# Computational notebook: a three-helix minibinder against an MmcQ/YjbR family protein

Met54 is the most distinctive residue of this site: a flexible, greasy side chain on a helix of the target, with the acidic Asp50 one turn before it and the small residues Ala57 and Thr58 just after. The target is an MmcQ/YjbR family DNA-binding protein from Rhizobium, and the sequence used here may be one domain of it. Beside the Met54 helix lie a second helix, carrying Glu86, Thr87, Ser90, Leu91 and Arg94, and the loop residues Met59, Pro60, Asp82, Ala83 and Asp84.

Every structure and every outcome below is a computer prediction; nothing here was measured in an assay, and whether any of these designs really binds is unknown.

Target sequence: MTDEDLISLALCLPEAAENSHFGTRDFRVRGKIFMTLPGPDFCVVKLTPDQQQMALATMPGDIMAVPGGWGLKGFARLFHHDADHETIRSLVQRAWRNVAPKSMALPEGSAPCRLRRSAANRPHNPRNRRARHHSR

The binder is an 84-residue minibinder, and two of its helices face the target. On helix 1, Val22, Ala23 and Phe26 meet the target's Met54, while Ser29, Gln30 and Lys33 reach its Asp50. On helix 2, Asp46 and Asp47 pair with the target's Arg94, and Ile50 and Leu51 cover its Met59, Glu86 and Thr58.

Starting binder sequence, the first parent sequence: QSKEEKRIFKELVANIKHVLKVALKFVKSQKKKGESLKEIKEVLSDDFFILYISLKRRGKNLSKKNKKKILKMYLKAKKIVMSQ

Here is the predicted structure of the unmutated complex.
């Protein structure tokens, strides 16, 4: 997934907005950061420690803990250029869910946007039942 | 190569066993934090779906027999976790 595709995915989440801090691009909902884009090779997603441990177990090679104390808090590097698109969507949505108000809805099991033709308008969930039902 | 297939199969088996252990711990931790059973199951369902995709990709060159064994182990692990 390109940086453009990742950014589009994040900005399609309800009330998601791009901002920055000290020259680092970030993505927020209601002022709270759920994802950052600090370098060219990965993004950082705000998971809980338990969610991070599950992701490390289920998604080997796609994710690692952020080094140091932030990693202990659950922050994770996601290698979005090489990771499976369903992994990226799931983790970005989970990070958004962690910081968004509980009252703010996200349809379960569907992407709020799918990537357009390569990156536009996304009425469709990339993680549909066909993908789950058969090997890809 | 049969040796390479055996190595990959062992890795996938170990991964499923590890996920089972971590997922059971995750359920206990989330219940202690007061998370709803519905929310816990939604997250676990998503995580098991991602594991399924990973196992299929990593095991694409396994024999049909070994693919079936991996699927059986995966479904058993998922059933154990989701029945908590």
């Amino acid at each position: 997934m390109t940086d453009e595709d990742l950014i589009s995915l994040a900005l399609c989440l309800p009330e998601a907005a791009e901002n920055s801090h000290f020259g680092t691009r970030d993505f927020r909902v209601r002022g709270k950061i759920f994802m950052t884009l600090p370098g060219p090779d990965f993004c950082v997603v705000k998971l809980t420690p338990d969610q991070q441990q599950m992701a490390l177990a289920t998604m080997p090679g796609d994710i690692m803990a952020v080094p140091g104390g932030w990693g202990l808090k659950g922050f994770a590097r996601l290698f979005h250029h090489d990771a499976d698109h369903e992994t990226i969507r799931s983790l970005v949505q989970r990070a958004w869910r962690n910081v968004a108000p509980k009252s703010m809805a996200l349809p379960e099991g569907s992407a709020p946007c799918r990537l357009r033709r390569s990156a536009a308008n996304r009425p469709h969930n990339p993680r549909n039942r066909r993908a789950r039902h058969h090997s890809r | 190569q049969s040796k390479e297939e055996k190595r990959i199969f062992k890795e996938l088996v170990a991964n499923i066993k590890h996920v089972l252990k971590v997922a059971l711990k995750f359920v206990k931790s989330q219940k202690k934090k007061g998370e709803s059973l519905k929310e816990i199951k939604e997250v676990l369902s998503d995580d098991f779906f991602i594991l399924y995709i990973s196992l299929k990709r990593r095991g694409k060159n396994l024999s049909k027999k070994n693919k079936k064994k991996i699927l059986k182990m995966y479904l058993k692990a998922k059933k154990i976790v989701m029945s908590q």

Each mutant below is compared with the parent sequence of the moment, which changes only when a mutant improves on it.

## L51I, Y52I, S54A

This mutant carries three mutations on helix 2 of the binder: L51I, Y52I and S54A. Predicted affinity falls sharply, and the parent sequence stays. In the parent, Leu51 sits against the target's Thr58, Ser54 grazes Thr58 and Pro60, and Tyr52 has no steady partner. The model finds no reliable placement for the mutant, so its new contacts cannot be read. Nor can the loss be assigned to any one of the three mutations.

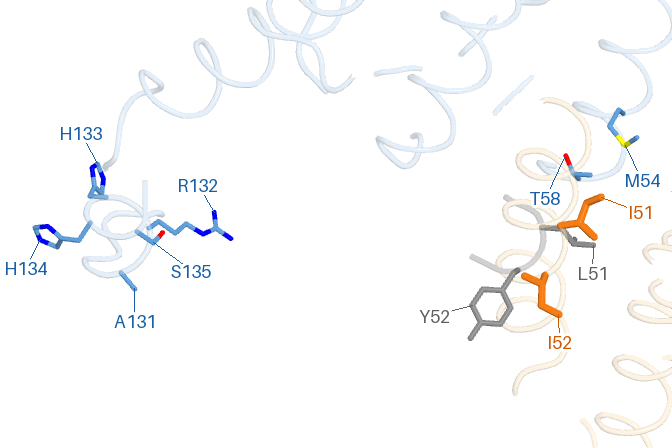
Close-up of L51I and Y52I, with the old side chains in gray, the new ones in orange and target residues, including Met54 and Thr58, in blue. Dashes in these pictures mark polar contacts in a single prediction; only those that persist from model to model count as bonds in the text.

## A23N

Here the single mutation is A23N, in the middle of helix 1. The mutant is far inferior by the score, and the parent sequence is kept. Ala23 rests against the target's Met54, a nonpolar contact. Asparagine is larger and polar, which probably suits that neighbor poorly. The mutant's own pose is too uncertain to show what replaces the contact.

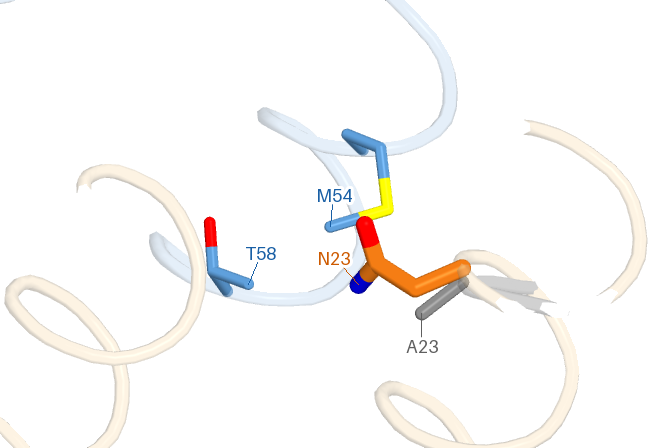
Close-up of A23N, the mutant laid onto the earlier design's pose, with the target's Met54 and Thr58.

## R58H

The mutation R58H lies toward the end of the binder's helix 2. Predicted binding is reduced, so the parent sequence carries on. Arg58 makes only a light contact with the target's Pro60, and the mutant gives no dependable pose for His58. So slight a contact does not explain the drop.

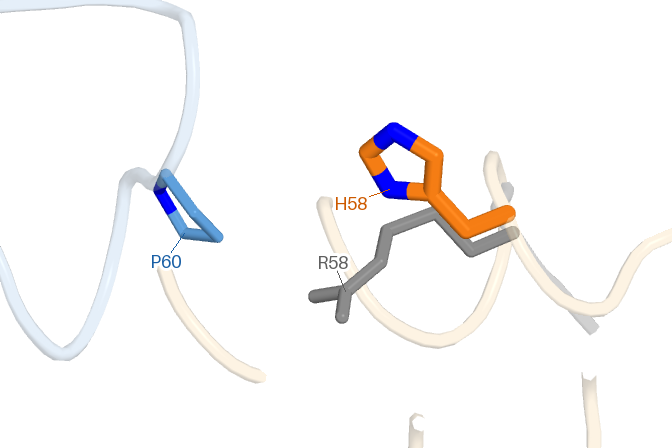
Close-up of R58H beside the target's Pro60.

## F49D

F49D puts an acid in place of an aromatic ring on helix 2. Predicted affinity holds about level, which is not enough to replace the parent sequence. Phe49 only brushes the target's Glu86, and Asp49 has no steady contact at all. The pose shifts as well: the binder's Ile50 gains the target's Thr87, while Asp46 loses Ser90 and Arg94, and Ile53 loses Glu86. A likely reason for the small effect is that Phe49 has little contact to lose, although the contacts lost elsewhere would have suggested a worse result.

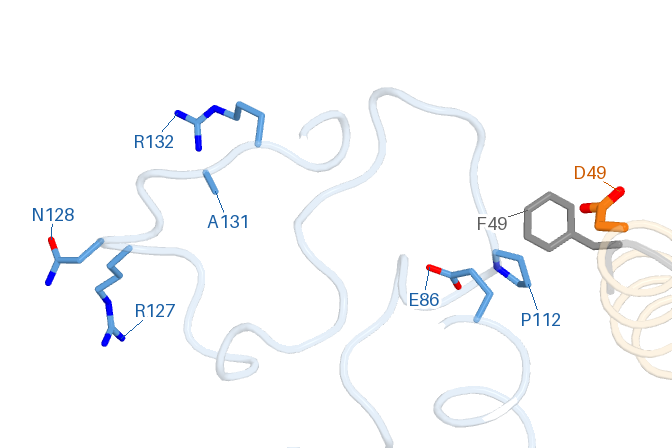
Close-up of F49D, with target residues including Glu86 and Arg127.

## E35D, F49I, Y52R

Three mutations come together: E35D in the loop before helix 2, then F49I and Y52R on that helix. The mutant is inferior by the score, and none of them is carried forward. In the parent sequence, Glu35 forms a salt bridge with the target's Lys102, Phe49 lightly touches Glu86, and Tyr52 has no steady contact. Aspartate keeps the negative charge of Glu35 but is shorter, which may weaken its reach to Lys102. With no trustworthy pose, that remains a guess, and the three effects cannot be separated.

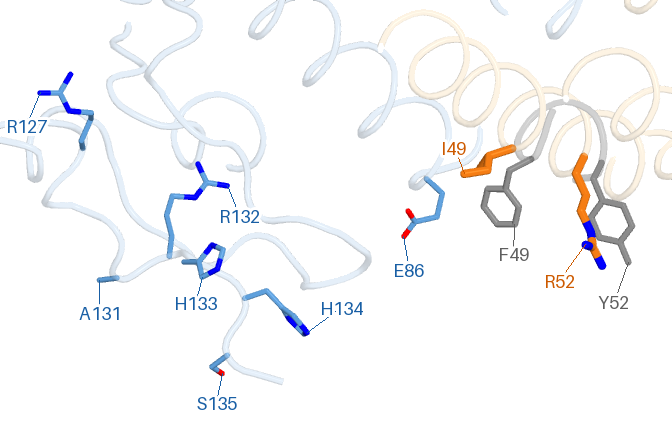
Close-up of F49I and Y52R, with target residues including Glu86, Arg127 and Arg132.

## A23E

Position 23 changes again, this time by A23E. Predicted binding is reduced, and alanine remains in the parent sequence. The old contact is the same nonpolar one with the target's Met54. Glutamate brings a negative charge, which Met54 cannot pair with, and this is a plausible reason for the loss. As with asparagine here, the predicted pose is too unsure to confirm it.

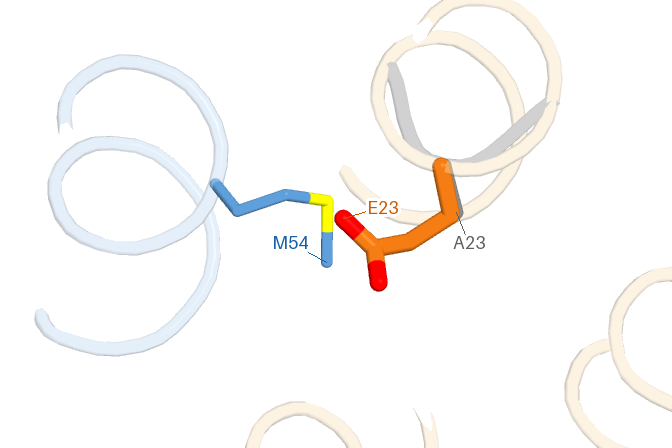
Close-up of A23E, the mutant laid onto the earlier design's pose, with the target's Met54.

## F49Y

F49Y keeps the aromatic ring and adds a hydroxyl. Predicted binding is essentially unchanged, and the parent sequence stays as it is. The faint touch between Phe49 and the target's Glu86 disappears, and Tyr49 finds no steady partner. Since this position contributes so little contact in the parent, a near-neutral result is unsurprising.

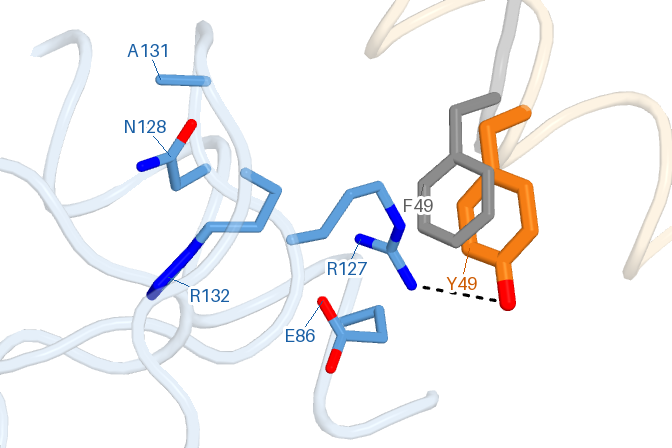
Close-up of F49Y, with target residues including Glu86 and Arg127.

## N15D, D46E, Y74F

This mutant spreads its mutations over all three helices: N15D on helix 1, D46E on helix 2 and Y74F on helix 3. Its predicted affinity falls, and the parent sequence is retained. Asn15 hydrogen-bonds to the backbone of the target's Ala57. Asp46 hydrogen-bonds to Ser90 and forms a salt bridge with Arg94. Tyr74 has no steady target contact. D46E preserves the charge while lengthening the side chain, so charge alone may not be enough there, but the other two mutations and an unreliable pose leave the cause open.

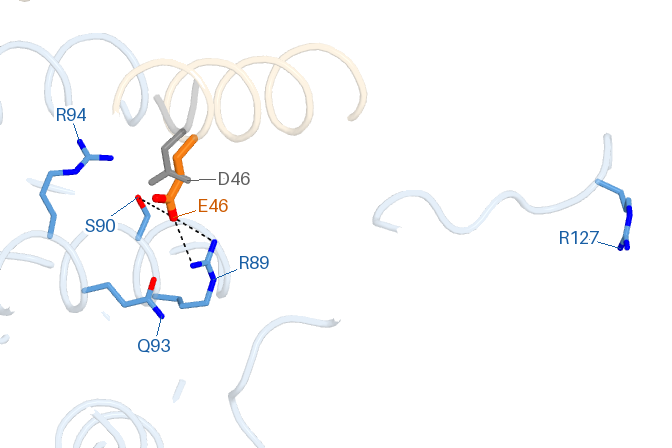
Close-up of D46E, with the target's Ser90 and Arg94 among the residues drawn.

## S29A, I50W, S54K

The mutations are S29A on helix 1, with I50W and S54K on helix 2. By the score this mutant is far inferior, and the parent sequence is unchanged. Ser29 hydrogen-bonds to the target's Asp50, and alanine has no polar group with which to do so. Ile50 sits against Met59 and Glu86, where tryptophan is much bulkier, and Ser54 only grazes Thr58 and Pro60. The mutant's pose is not dependable, and the large loss belongs to the set rather than to any member.

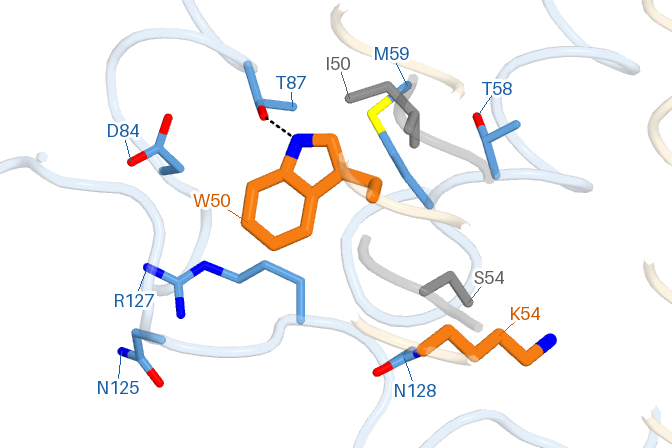
Close-up of I50W and S54K, with target residues including Thr58, Met59 and Thr87.

## F26Y

F26Y adds a hydroxyl to an aromatic ring on helix 1. Predicted binding is improved, and Tyr26 enters the parent sequence. Phe26 lies against the target's Asp50, Gln51 and Met54; Tyr26 keeps Asp50 and Met54 but gives up Gln51. The pose shifts, and the binder's Arg57 gains a salt bridge with the target's Asp84. Tyrosine probably works because it retains the ring beside Met54 while offering a more polar edge near Asp50. The new salt bridge may contribute too.

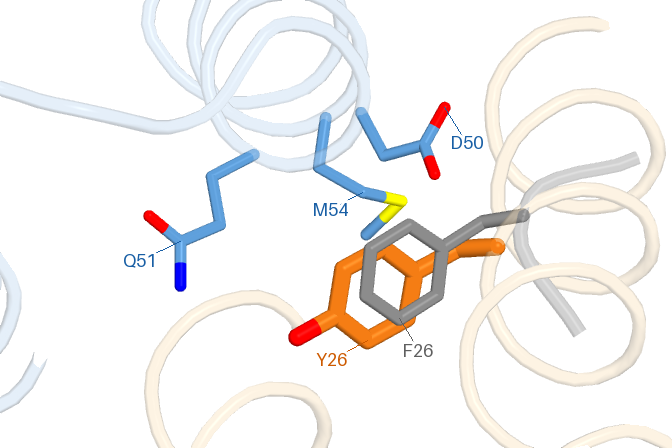
Close-up of F26Y, with the target's Asp50, Gln51 and Met54.

## A23L, K38N, V43D

Built on the Tyr26 parent, this mutant combines A23L on helix 1 with K38N and V43D on helix 2. Predicted affinity falls, and the parent sequence stands. Leu23 keeps the contact with the target's Met54, and position 38 has no steady contact before or after. Val43 sits against Arg94, whereas Asp43 scarcely meets it, despite the opposite charges. Elsewhere, the binder's Val22 loses Gln51's neighbor Gln53, and Gln30 loses its hydrogen bond to Asp50. Those losses fit the weaker prediction, but they cannot be traced to one mutation.

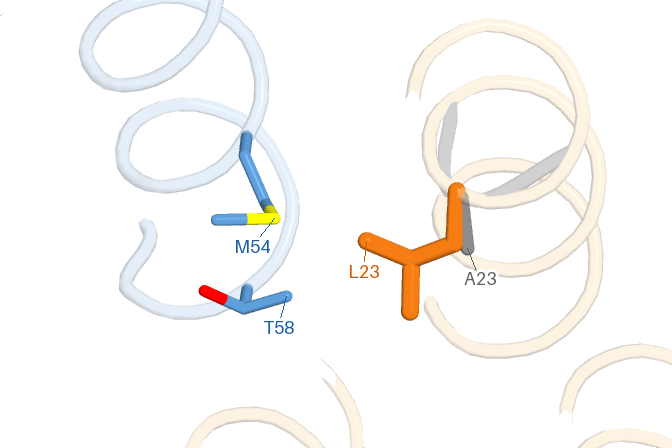
Close-up of A23L, the old binder laid onto the new pose, with the target's Met54 and Thr58.

## Q30M

Q30M replaces a polar side chain on helix 1 with a nonpolar one. The mutant is superior by the score, and Met30 joins Tyr26 in the parent sequence. Gln30 had hydrogen-bonded to the target's Asp50; Met30 merely lies against it. In exchange, the binder's Leu44 now meets the target's Met54. That added nonpolar contact may outweigh the lost hydrogen bond, particularly as Ser29 and Lys33 still engage Asp50.

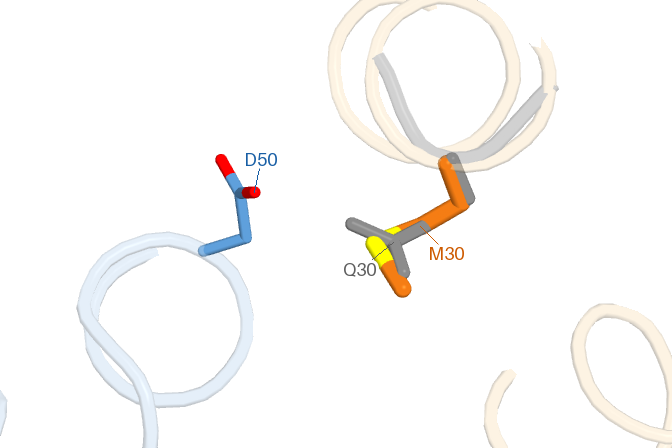
Close-up of Q30M, the old binder laid onto the new pose, with the target's Asp50.

## S29K

S29K places a positive charge on helix 1. Predicted binding is reduced, so serine stays in the parent sequence. The local change looks favorable: the hydrogen bond from Ser29 to the target's Asp50 gives way to a salt bridge and closer packing from Lys29. Meanwhile, the binder's Asp47 loses its contact with Thr58. Lys33 already pairs with Asp50, so a second lysine may add little, but the contacts do not really account for a decline.

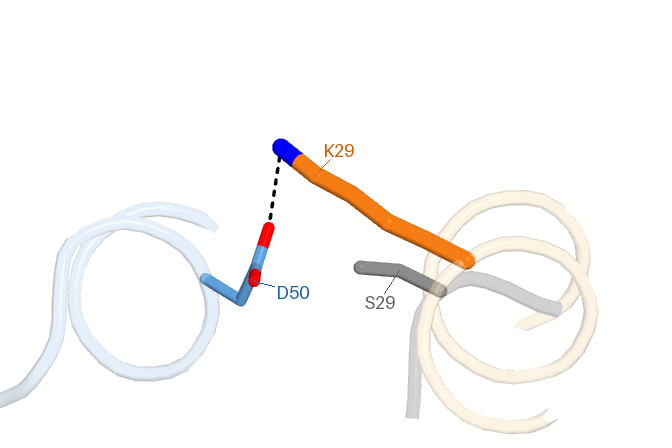
Close-up of S29K beside the target's Asp50.

## D46L

D46L swaps an acid on helix 2 for a nonpolar side chain. Predicted affinity drops steeply, and Asp46 is kept. In the current parent sequence, Asp46 only lightly touches the target's Ser90 and Arg94. Leucine cannot offer the negative charge that suits Arg94, which is a reasonable explanation, though no reliable pose exists to test it.

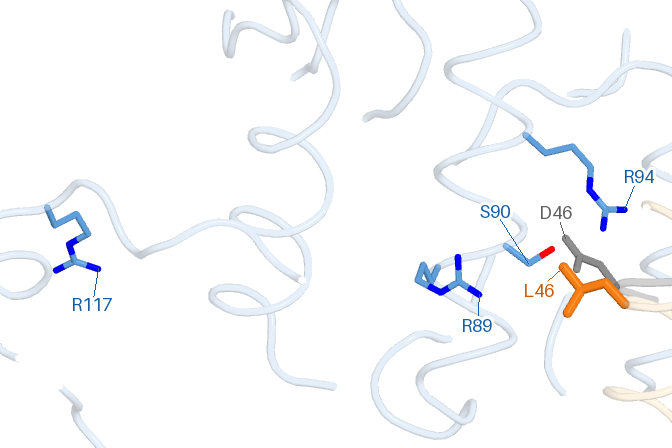
Close-up of D46L, with the target's Ser90 and Arg94 among the residues drawn.

## A23L, S29K, D47F

Two mutations on helix 1, A23L and S29K, are joined by D47F on helix 2. Predicted binding is greatly improved, and all three enter the parent sequence. Leu23 keeps the target's Met54, and Lys29 forms a salt bridge with Asp50. Asp47 had touched Met54 and Thr58 and paired with Arg94; Phe47 instead covers Gln51, Met54, Ala55 and Leu91.

The pose shifts. The binder's Asp46 now forms the salt bridge with Arg94, and Ile50 gains Thr58 and Leu91. Val22 loses Gln53, Met30 loses Asp50, and Lys33 gives up its salt bridge with Asp50. The broad nonpolar contact of Phe47 is a likely contributor. S29K alone lowered the prediction in this same parent, so it does not explain the gain by itself, but the shares of the three remain unresolved.

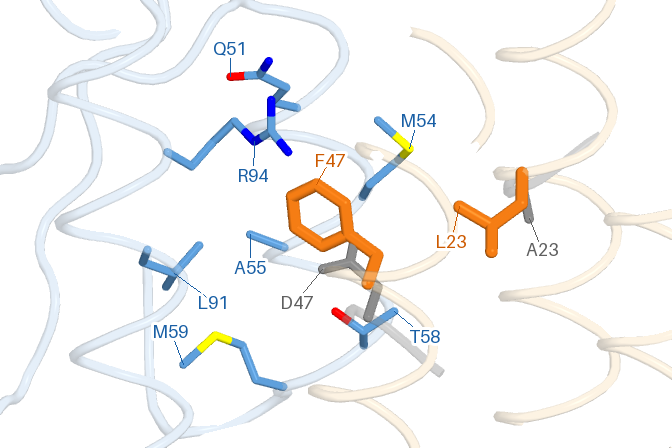
Close-up of D47F and A23L, with target residues including Gln51, Met54 and Leu91.

## L51M

L51M exchanges one nonpolar side chain for another on helix 2. Predicted affinity is practically the same, and leucine stays in the parent sequence. Both Leu51 and Met51 rest against the target's Thr58. Their similar size and character probably explain why so little changes.

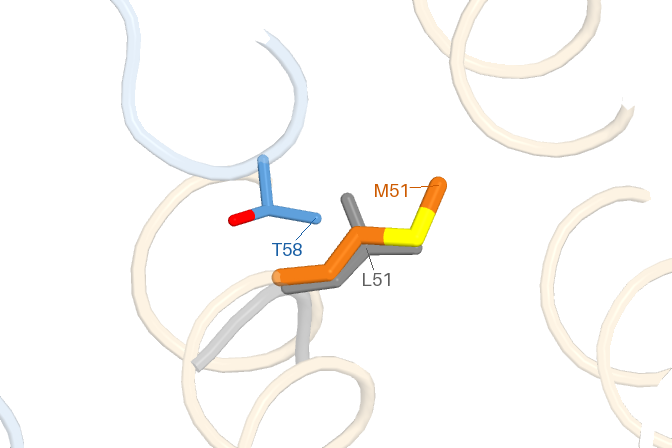
Close-up of L51M beside the target's Thr58.

## K29V, F47L, R57A

This mutant combines K29V on helix 1 with F47L and R57A on helix 2. It is far inferior by the score, and the parent sequence remains. Val29 loses all steady contact, including the salt bridge with the target's Asp50. Leu47 keeps Gln51 and Met54 and gains Asp50, but loses Ala55 and Leu91. Ala57 still touches Asp84 but no longer hydrogen-bonds to the backbone of Asp82.

The pose moves too, and the binder's Asn15, His18 and Val19 all lose the target's Ala57. A few nonpolar contacts appear in return, from Val19 and Ile50 to Met54 and from Val43 to Asp50. Losing charge and aromatic surface together plausibly hurts, but no single mutation can be blamed.

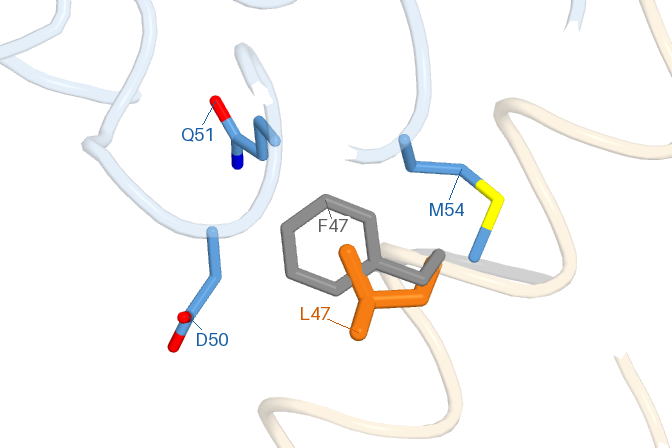
Close-up of F47L, the old binder laid onto the new pose, with the target's Asp50, Gln51 and Met54.

## The best design

The overall best is the mutant that brought in A23L, S29K and D47F on top of F26Y and Q30M. Its predicted affinity is far higher than that of the starting design, and its modelled interface is confident.

Best binder sequence: QSKEEKRIFKELVANIKHVLKVLLKYVKKMKKKGESLKEIKEVLSDFFFILYISLKRRGKNLSKKNKKKILKMYLKAKKIVMSQ

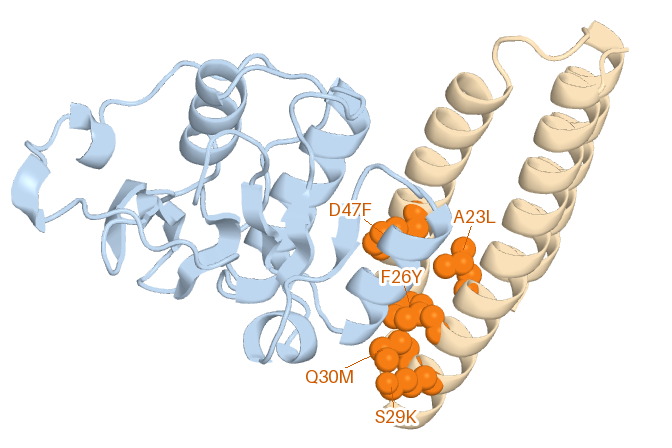
The whole complex, with the target in pale blue, the binder in pale orange and the side chains that differ from the start as orange spheres.

## What this target wants from a binder

The predictions favor a nonpolar center over the target's Met54, framed by charges that match its Asp50 and Arg94.

Binder position 23 faces Met54 and appears to want a nonpolar side chain. Asparagine and glutamate each reduce predicted binding there. Leucine keeps the contact, but it appears in one weaker and one much stronger combination, so its advantage over alanine is unproven. Position 26 favors an aromatic ring, with tyrosine predicted better than phenylalanine. At position 47, phenylalanine spans Met54 and Leu91 in the best design; it arrived with other mutations, and leucine was tried only in a losing group, so the preference is likely rather than isolated.

Near Asp50, a positive or hydrogen-bonding side chain is sensible chemistry, but more charge is not automatically better. Lysine at position 29 lowers the prediction alone, yet belongs to the best design. Methionine at position 30 improves on glutamine even though a hydrogen bond is lost.

Opposite Arg94, position 46 favors aspartate. Leucine is strongly disfavored, and glutamate appears only in a weaker combination. Position 51 needs a nonpolar side chain against Thr58, with leucine and methionine nearly equivalent; isoleucine was tested only in a failing group.

Around the edge, Asn15 and Arg57 of the binder reach the backbones of Ala57 and Asp82, contacts worth keeping even though neither was tested alone. Position 58 favors arginine over histidine, for reasons the contacts leave unclear. Position 49 tolerates aspartate or tyrosine with little predicted change, making it a poor place to look for large gains.

What to avoid, then, is a polar or acidic side chain against Met54, the loss of the acid facing Arg94, and judging a mutation by its local contact alone.